# An antibody Fv against an AraC/XylS-type helix-turn-helix protein

The target is an HTH araC/xylS-type domain-containing protein from Actinomycetes.

Target sequence: MGHLPARRPAALDRLAERAGLSSRSLARRFTEQLGTSPGKWLLRQRLDAARVMLEQTDLPVETIATRVGLTSAVNLRRRFRAYLGTTPGAYRRTFGQP

Starting Fv, numbered sequentially along each chain: VH: QVQLQESGPGLVAPSQSLSITCTVSGFSLTRYAVNWVRQPPGKGLEWLGMIRRRGTTSYNSALKSRLSISKDNSKSQVFLKMNSLHTDDTARYYCARSDDTGFDYWGQGTTLTVSS VL: DIVLTQSPASLSASVGETVTITCRASGNKDIEVAWYQQKQGKSPQLLVYYTDKLADGVPSRFSGSGSGTQYSLKINSLQPEDFGSYYCQHASGSDRTFGGGTKLEIK

Folding the sequences together gives this model.
């Protein structure tokens, strides 16, 4: 099912469904095999996609947040800072491709 | 020292086109966006558009059909072109640097008067 | 484009008073807002970015706040140098539109 941070339970549910698992069983397998929860894993995938978009595109931060499945530029900034220690804008300024 | 400086024609007749140049120093146009903003006398700020570090543009929807923004990274110059001028386009025109936060450095602006 | 409705359009206040300027955004998602001060005859200056972060050199009597559709700039203990115009701006999107402005006059 959806966990609270993700209003896209379909992606995690779809993954569980493809693997033939309940959501609880999926969480257990992630913990055993990857050392993380499906929610934390999905968040990292979204932040990695955002990082790549910041590097490779001129897309506004609001657009990036929507495309990667985060709710707002505010949410993206907060989580991106926790993930990489800097803001999306500062990251793009340093690591963005010309 | 980060600086931006606008230069333009000062006076233009109605129906003609405007060209204004923003010359920047102290930063690279490959790392920052540049925005155009105007202010009619006694009125508020109106965002016109921007050109981002990779060259993509966005424009104020109300003015988009008349605007074109371009740049030359090697010359550190950003260009605003506006067609079909009206007397209502009389304003002070600014360029301003930004990233994904706010406009941290502004030029002094250049006045455009549209008059017969 | 996001529409920013700024209020009041003008206000008068005495030195030492606290004033609040509001900015309402169209739409229904959180945005990031910047605030600018413009003194007569000068270019605008950035005061606040990320809705609530002060730009370097800005006095702590300024503060920004807000979420959703409502954003505010507060000036505590108003000083004579705070006279001028104030603008909010949509700072996180493809459009960077401004509010209509607030003219602050010191009594």
């Amino acid at each position: 099912m959806g966990h609270l941070p993700a209003r896209r339970p379909a992606a995690l549910d779809r993954l569980a469904e493809r693997a033939g698992l309940s959501s609880r069983s999926l969480a257990r397998r992630f913990t055993e095999q990857l050392g993380t929860s499906p929610g934390k894993w999905l968040l990292r995938q979204r932040l990695d996609a955002a990082r790549v978009m910041l590097e490779q595109t001129d897309l506004p931060v609001e657009t990036i947040a929507t495309r990667v499945g985060l709710t707002s530029a505010v949410n993206l900034r907060r989580r991106f800072r926790a993930y990489l220690g800097t803001t999306p804008g500062a990251y793009r300024r340093t690591f963005g491709q010309p | 020292q980060v600086q931006l400086q606008e230069s333009g024609p000062g006076l233009v007749a109605p129906s003609q086109s405007l060209s204004i140049t923003c010359t920047v120093s102290g930063f690279s146009l490959t790392r920052y966006a540049v925005n155009w903003v105007r202010q009619p006398p006694g009125k508020g700020l109106e965002w016109l558009g921007m050109i981002r570090r990779r060259g993509t543009t966005s424009y104020n929807s109300a003015l988009k059909s008349r605007l074109s923004i371009s740049k030359d990274n090697s010359k550190s110059q950003v260009f605003l072109k506006m067609n079909s001028l009206h007397t209502d386009d009389t304003a002070r025109y600014y360029c301003a640097r930004s990233d994904d936060t706010g406009f941290d450095y502004w030029g002094q602006g250049t006045t455009l008067t549209v008059s017969s | 484009d996001i529409v920013l409705t700024q209020s009041p359009a003008s206000l008068s206040a005495s030195v030492g008073e606290t004033v609040t300027i509001t900015c309402r955004a169209s739409g229904n998602k959180d945005i990031e807002v910047a605030w600018y001060q413009q003194k007569q005859g000068k270019s605008p200056q950035l005061l606040v970015y990320y809705t609530d972060k002060l730009a370097d050199g800005v006095p702590s009597r300024f503060s920004g706040s807000g979420s959703g559709t409502q954003y505010s700039l507060k000036i505590n203990s108003l000083q004579p140098e705070d006279f001028g115009s104030y603008y909010c701006q949509h700072a996180s999107g493809s459009d960077r539109t401004f509010g209509g402005g607030t003219k602050l006059e010191i009594k």

All structures and binding outcomes described here were predicted by a model, and none was measured.

## CDR-H2 and CDR-L3

Step 1 combined VH R54Q with VL D30G, S92R and S94Q, and ranked far worse than the starting design. VH Arg54 had hydrogen-bonded to the target's backbone at Gln56, Gln97 and Pro98, while VL Ser92 had bonded to target Glu62 and VL Asp30 had rested against target Val74. The variant could not be placed reliably, so which loss mattered is unknown.

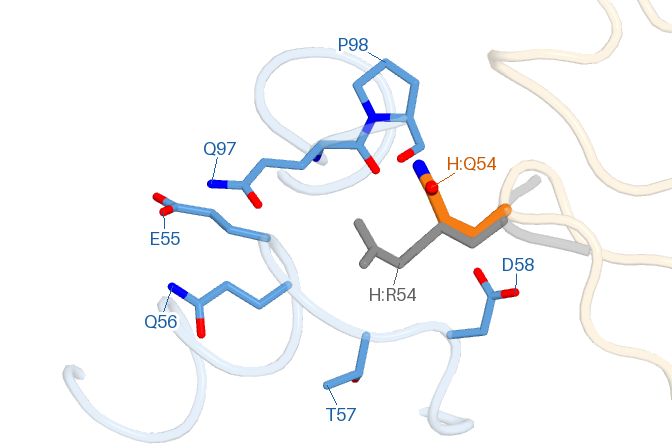
VH R54Q overlaid on the earlier pose, with the old side chain gray, the new one orange, and target residues including Asp58, Gln97 and Pro98 blue. Throughout, dashed lines are the polar contacts of just the one model drawn; a bond that most other predictions lack is treated as absent in the text.

Step 2 made VH R31E, Y32L and G55R together with VL G93E. It ranked better and became the current lead. VH Glu31 traded a hydrogen bond to target Gly96 for a salt bridge with target Arg93, replacing one from VH Asp99. VH Leu32 still lay against Arg93, without tyrosine's hydrogen bond, and VH Arg55 kept glycine's backbone bond to target Asp58.

Where glycine had hardly made contact, VL Glu93 packed on target Pro60 and hydrogen-bonded to Val61 and Glu62, despite sharing the latter's charge. Either new glutamate could plausibly explain the gain.

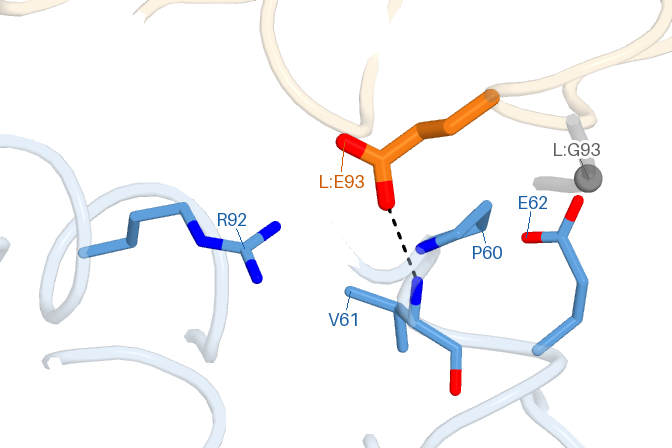
VL G93E beside target Pro60, Val61, Glu62 and Arg92.

In step 3, VH F27Y and R54W had a strongly negative predicted effect. VH position 27 only grazed target Arg93 either way. VH Trp54 packed more widely than arginine but lost its hydrogen bonds to the backbone of target Gln56, Gln97 and Pro98, and neighboring VH Arg53 also lost bonds. Exposed carbonyls probably suit arginine's flexible hydrogen-bond donor better than a bulky ring.

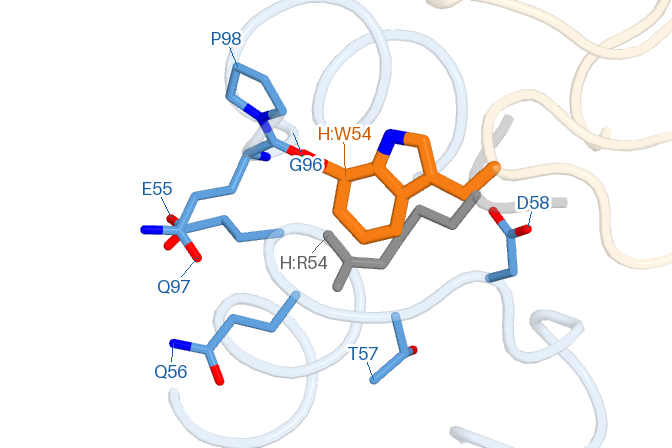
VH R54W near target Gln56, Asp58, Gln97 and Pro98.

## The loops facing target Arg77 and Arg93

Step 4 paired VH L32R with VL E32P and ranked far below the current lead. No dependable pose emerged. Arginine would bring a positive charge to where VH Leu32 had touched target Arg93, and proline could not keep VL Glu32's salt bridge to target Arg77.

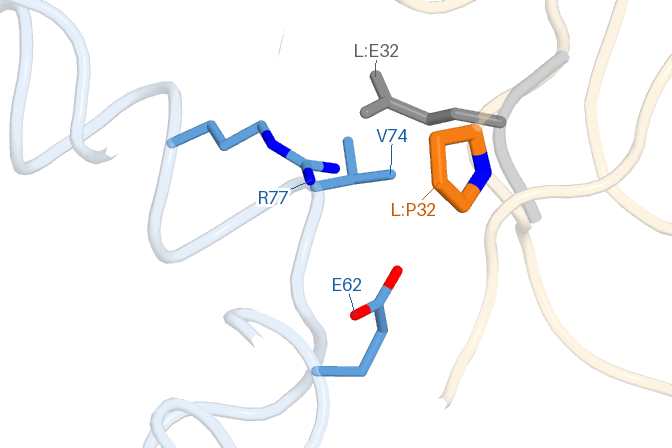
VL E32P with target Glu62, Val74 and Arg77.

For step 5, VH L32Y and VL E32Y, the predicted effect was strongly negative too, and the placement uncertain. VH Tyr32 had bonded to target Arg93 in the starting design, so suspicion falls more on removing the VL acid that paired with target Arg77.

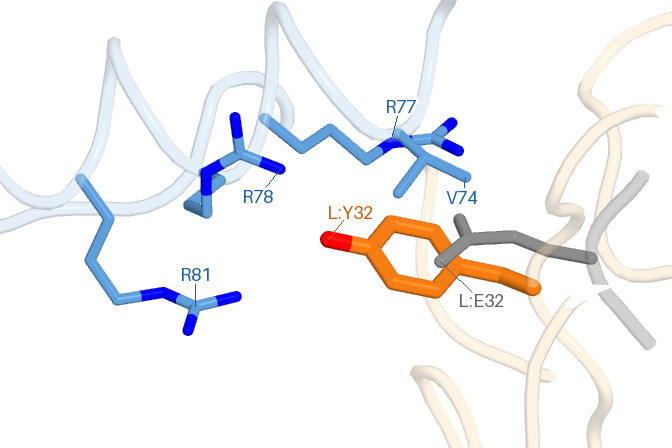
VL E32Y near target Val74, Arg77, Arg78 and Arg81.

Step 6 introduced VH L32F, R53F and D100S plus VL Y50H, and ranked much worse. The model found no convincing arrangement. Phenylalanine could not reproduce VH Arg53's hydrogen bonds to target Gly96 and Gln97, and serine lacked the charge that had joined VH Asp100 to target Arg77. The packing of VH Leu32 on Arg93 and VL Tyr50 on Arg77 was also at stake.

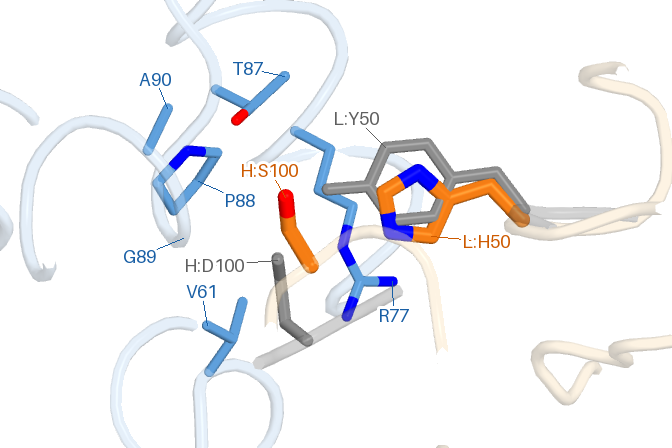
VH D100S and VL Y50H overlaid on the earlier pose, near target Val61, Arg77 and Gly89.

With VL D30E and E32D in step 7, the predicted effect was positive, and the variant became the current lead. The longer VL Glu30 reached target Val74, whereas aspartate had held no stable contact. The shorter VL Asp32 kept the Val74 contact and Arg77 salt bridge, and now packed against Arg77 too. VL Ala91 gained a backbone bond to that arginine as VH Asp100 lost one. Exchanging side-chain lengths apparently refined the fit while preserving charge.

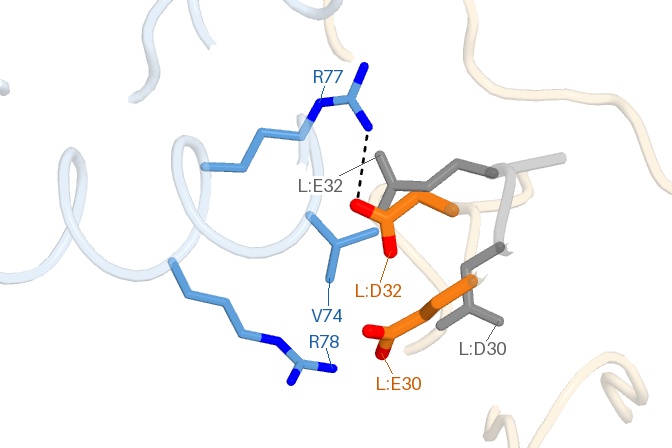
VL D30E and E32D facing target Val74, Arg77 and Arg78.

## The surface from target Asp58 to Thr87

Step 8, VH R52Q with VL E93S, ranked far worse. VH Gln52 kept arginine's packing on target Asp58 and added a hydrogen bond, though it gave up the complementary charge. VL Ser93 merely rested against target Glu62, losing glutamate's Pro60 packing, its bonds to Val61 and Glu62, and a salt bridge it had by then formed with Arg92. These losses seem the likelier cause.

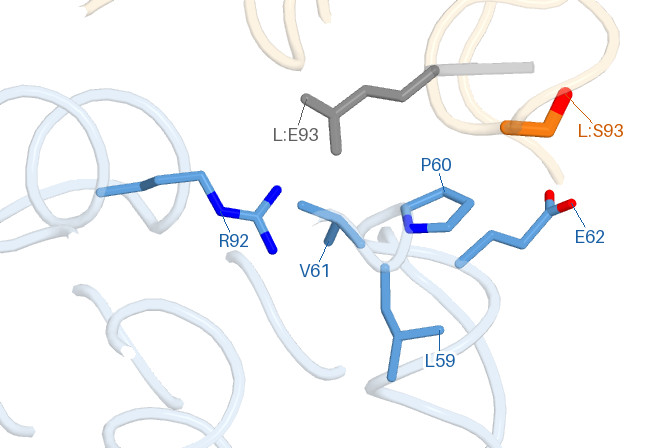
VL E93S near target Pro60, Val61, Glu62 and Arg92.

Step 9 brought together VH L32Y and VL D32R, Y49I and S94R, with a strongly negative predicted effect. Its pose was unresolved. Reversing the charge of VL Asp32 would turn attraction to target Arg77 into repulsion. VL Ser94 had also been hydrogen-bonding to target Glu62, whereas VL Tyr49 had only brushed Arg81.

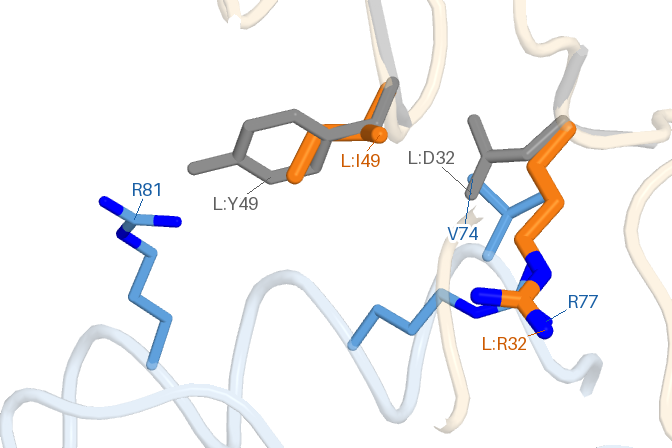
VL D32R and Y49I overlaid on the earlier pose, beside target Val74, Arg77 and Arg81.

VH R54S and VL Y50R, in step 10, ranked much worse than the current lead. No trustworthy complex resulted. Serine was probably too short to reach from target Asp58 to Gln97 as VH Arg54 had, and VL Arg50 would set a like charge where tyrosine had lain against target Arg77 and Thr87.

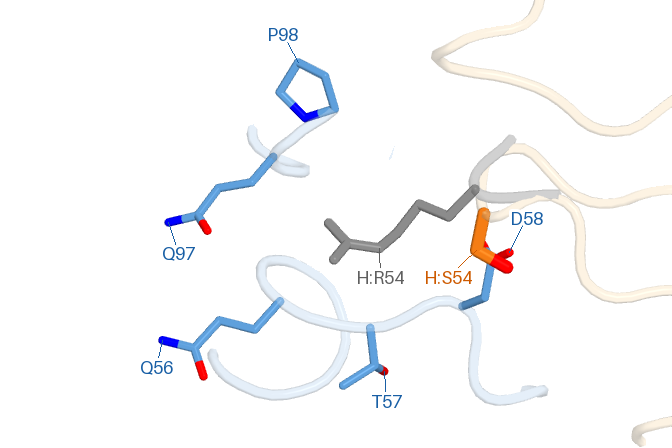
VH R54S overlaid on the earlier pose, near target Thr57, Asp58, Gln97 and Pro98.

The predicted effect of step 11, VH T101W with VL Y50Q, was heavily negative. Both original residues had packed on target Thr87, and the variant had no well-defined placement. Tryptophan may have crowded this spot, or glutamine may have lacked the flat face that tyrosine offered target Arg77.

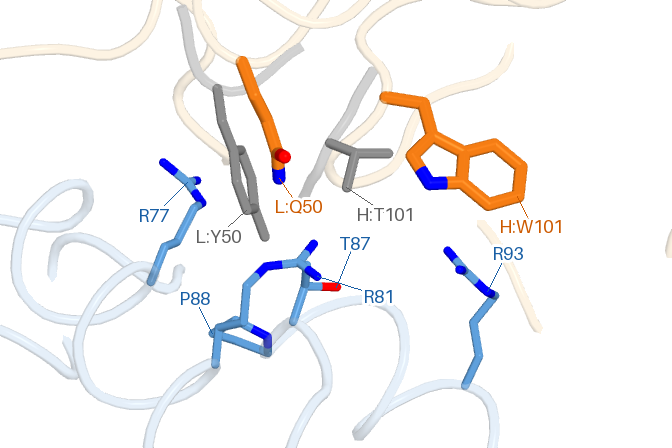
VH T101W and VL Y50Q around target Arg77 and Thr87.

Step 12 made VH R53T and VL S92A and ranked far worse. VH Arg53 had packed on target Arg92 and Gly96 and bonded to the backbone of Gly96 and Gln97; threonine only skimmed Asp58. VL Ala92 lacked the hydroxyl that had bonded to target Glu62. Relieving the like-charge pairing with Arg92 seemingly could not repay these losses.

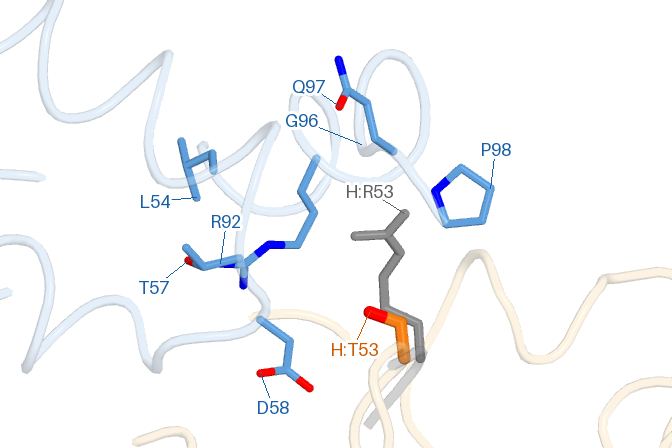
VH R53T near target Asp58, Arg92, Gly96 and Gln97.

In step 13, VH R52A, R54K and T56E with VL A91Y ranked far lower. The binding position was left in doubt. All three original VH residues had gripped target Asp58, and VH Glu56 would put an acid beside an acid. Lysine kept the charge at VH position 54 but offers fewer hydrogen bonds, while VL Tyr91 might disturb alanine's backbone bond to target Arg77.

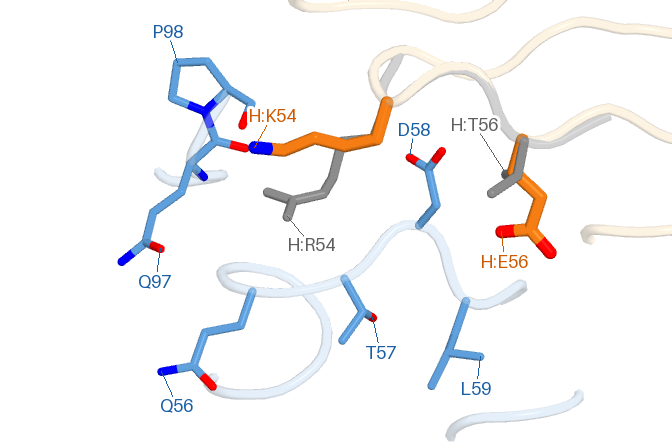
VH R54K and T56E overlaid on the earlier pose, near target Thr57, Asp58 and Gln97.

## CDR-L3 and the VH loops

Step 14, VL D95Q and R96W, ranked better and was carried forward as the current lead. Neither position touched the target consistently, before or after. Elsewhere, VH Asp100 gained a bond to the backbone of target Gly89 and stopped packing on Arg77, and VL Glu93 lost its salt bridge to Arg92. The contacts do not explain the improvement.

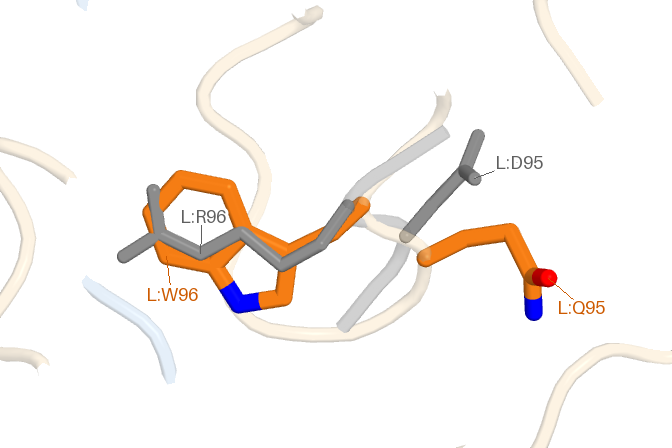
VL D95Q and R96W, with no target residue near enough to be drawn.

Step 15 combined VH E31K and R54I, and the predicted effect was strongly negative. The model could not settle on a pose. Lysine would repel target Arg93, the salt-bridge partner of VH Glu31, and isoleucine has no side-chain donor to replace VH Arg54's bond to target Gln97.

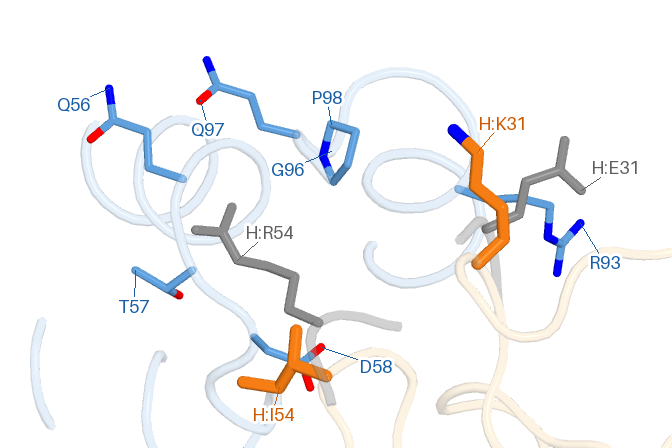
VH E31K and R54I with target Asp58, Arg93 and Gln97.

VH L32P and VL S94Q, in step 16, ranked much worse. VH Pro32 lost leucine's contact with target Arg93, and VH Glu31's salt bridge went too, although VH Asp99 formed one instead. VL Gln94 lay against target Pro60, giving up serine's hydrogen bonds to Glu62, and VL Glu30 lost a salt bridge to Arg78. Proline may have distorted CDR-H1, but either substitution could be responsible.

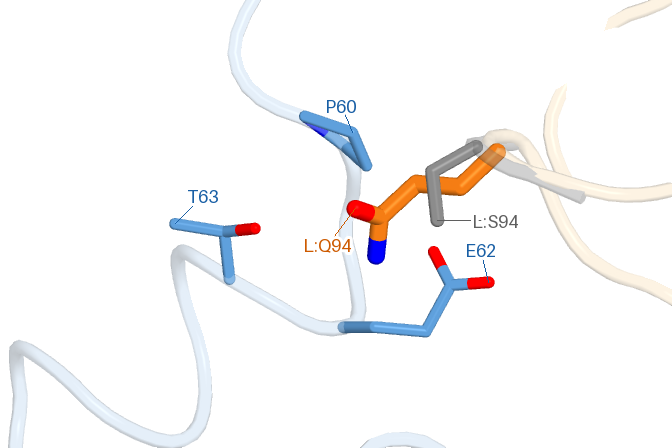
VL S94Q near target Pro60, Glu62 and Thr63.

## The whole interface

The best design came from step 14 and carried VH R31E, Y32L and G55R with VL D30E, E32D, G93E, D95Q and R96W. It ranked far better than the start, with a confidently predicted interface.

Final sequence: VH: QVQLQESGPGLVAPSQSLSITCTVSGFSLTELAVNWVRQPPGKGLEWLGMIRRRRTTSYNSALKSRLSISKDNSKSQVFLKMNSLHTDDTARYYCARSDDTGFDYWGQGTTLTVSS VL: DIVLTQSPASLSASVGETVTITCRASGNKEIDVAWYQQKQGKSPQLLVYYTDKLADGVPSRFSGSGSGTQYSLKINSLQPEDFGSYYCQHASESQWTFGGGTKLEIK

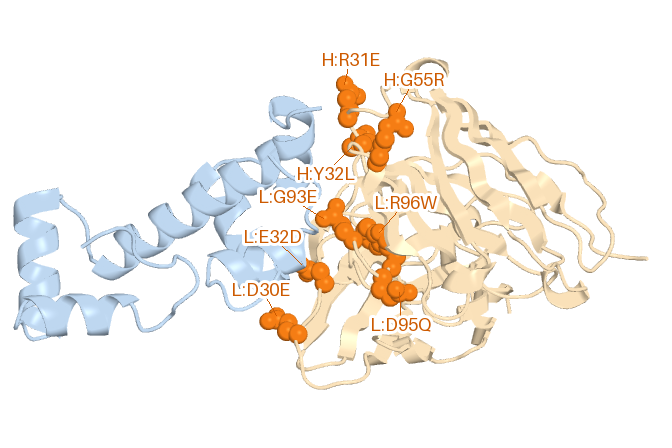
The final complex, with the target pale blue, the binder pale orange and side chains differing from the start as orange spheres.

Every step changed several residues, so preferences at single positions remain inferences. The predictions favor acids facing the target's arginines: VH Glu31 at Arg93, VL Asp32 and VH Asp100 at Arg77, and VL Glu30 at Arg78. Beside these, they favor VH Leu32 packed on Arg93 and VL Tyr50 on Arg77 and Thr87.

Around target Asp58 and the backbone of Gly96 and Gln97, they favor VH Arg52, Arg53, Arg54 and Thr56; every variant replacing Arg53 or Arg54 ranked far worse. From target Pro60 to Glu62, they favor the hydrogen bonds of VL Ser92, Glu93 and Ser94, with small hydroxyl side chains flanking the glutamate.

The predictions argue against new positive charges facing target Arg77 or Arg93, proline at position 32 of either chain, and trading hydrogen bonds for bulk.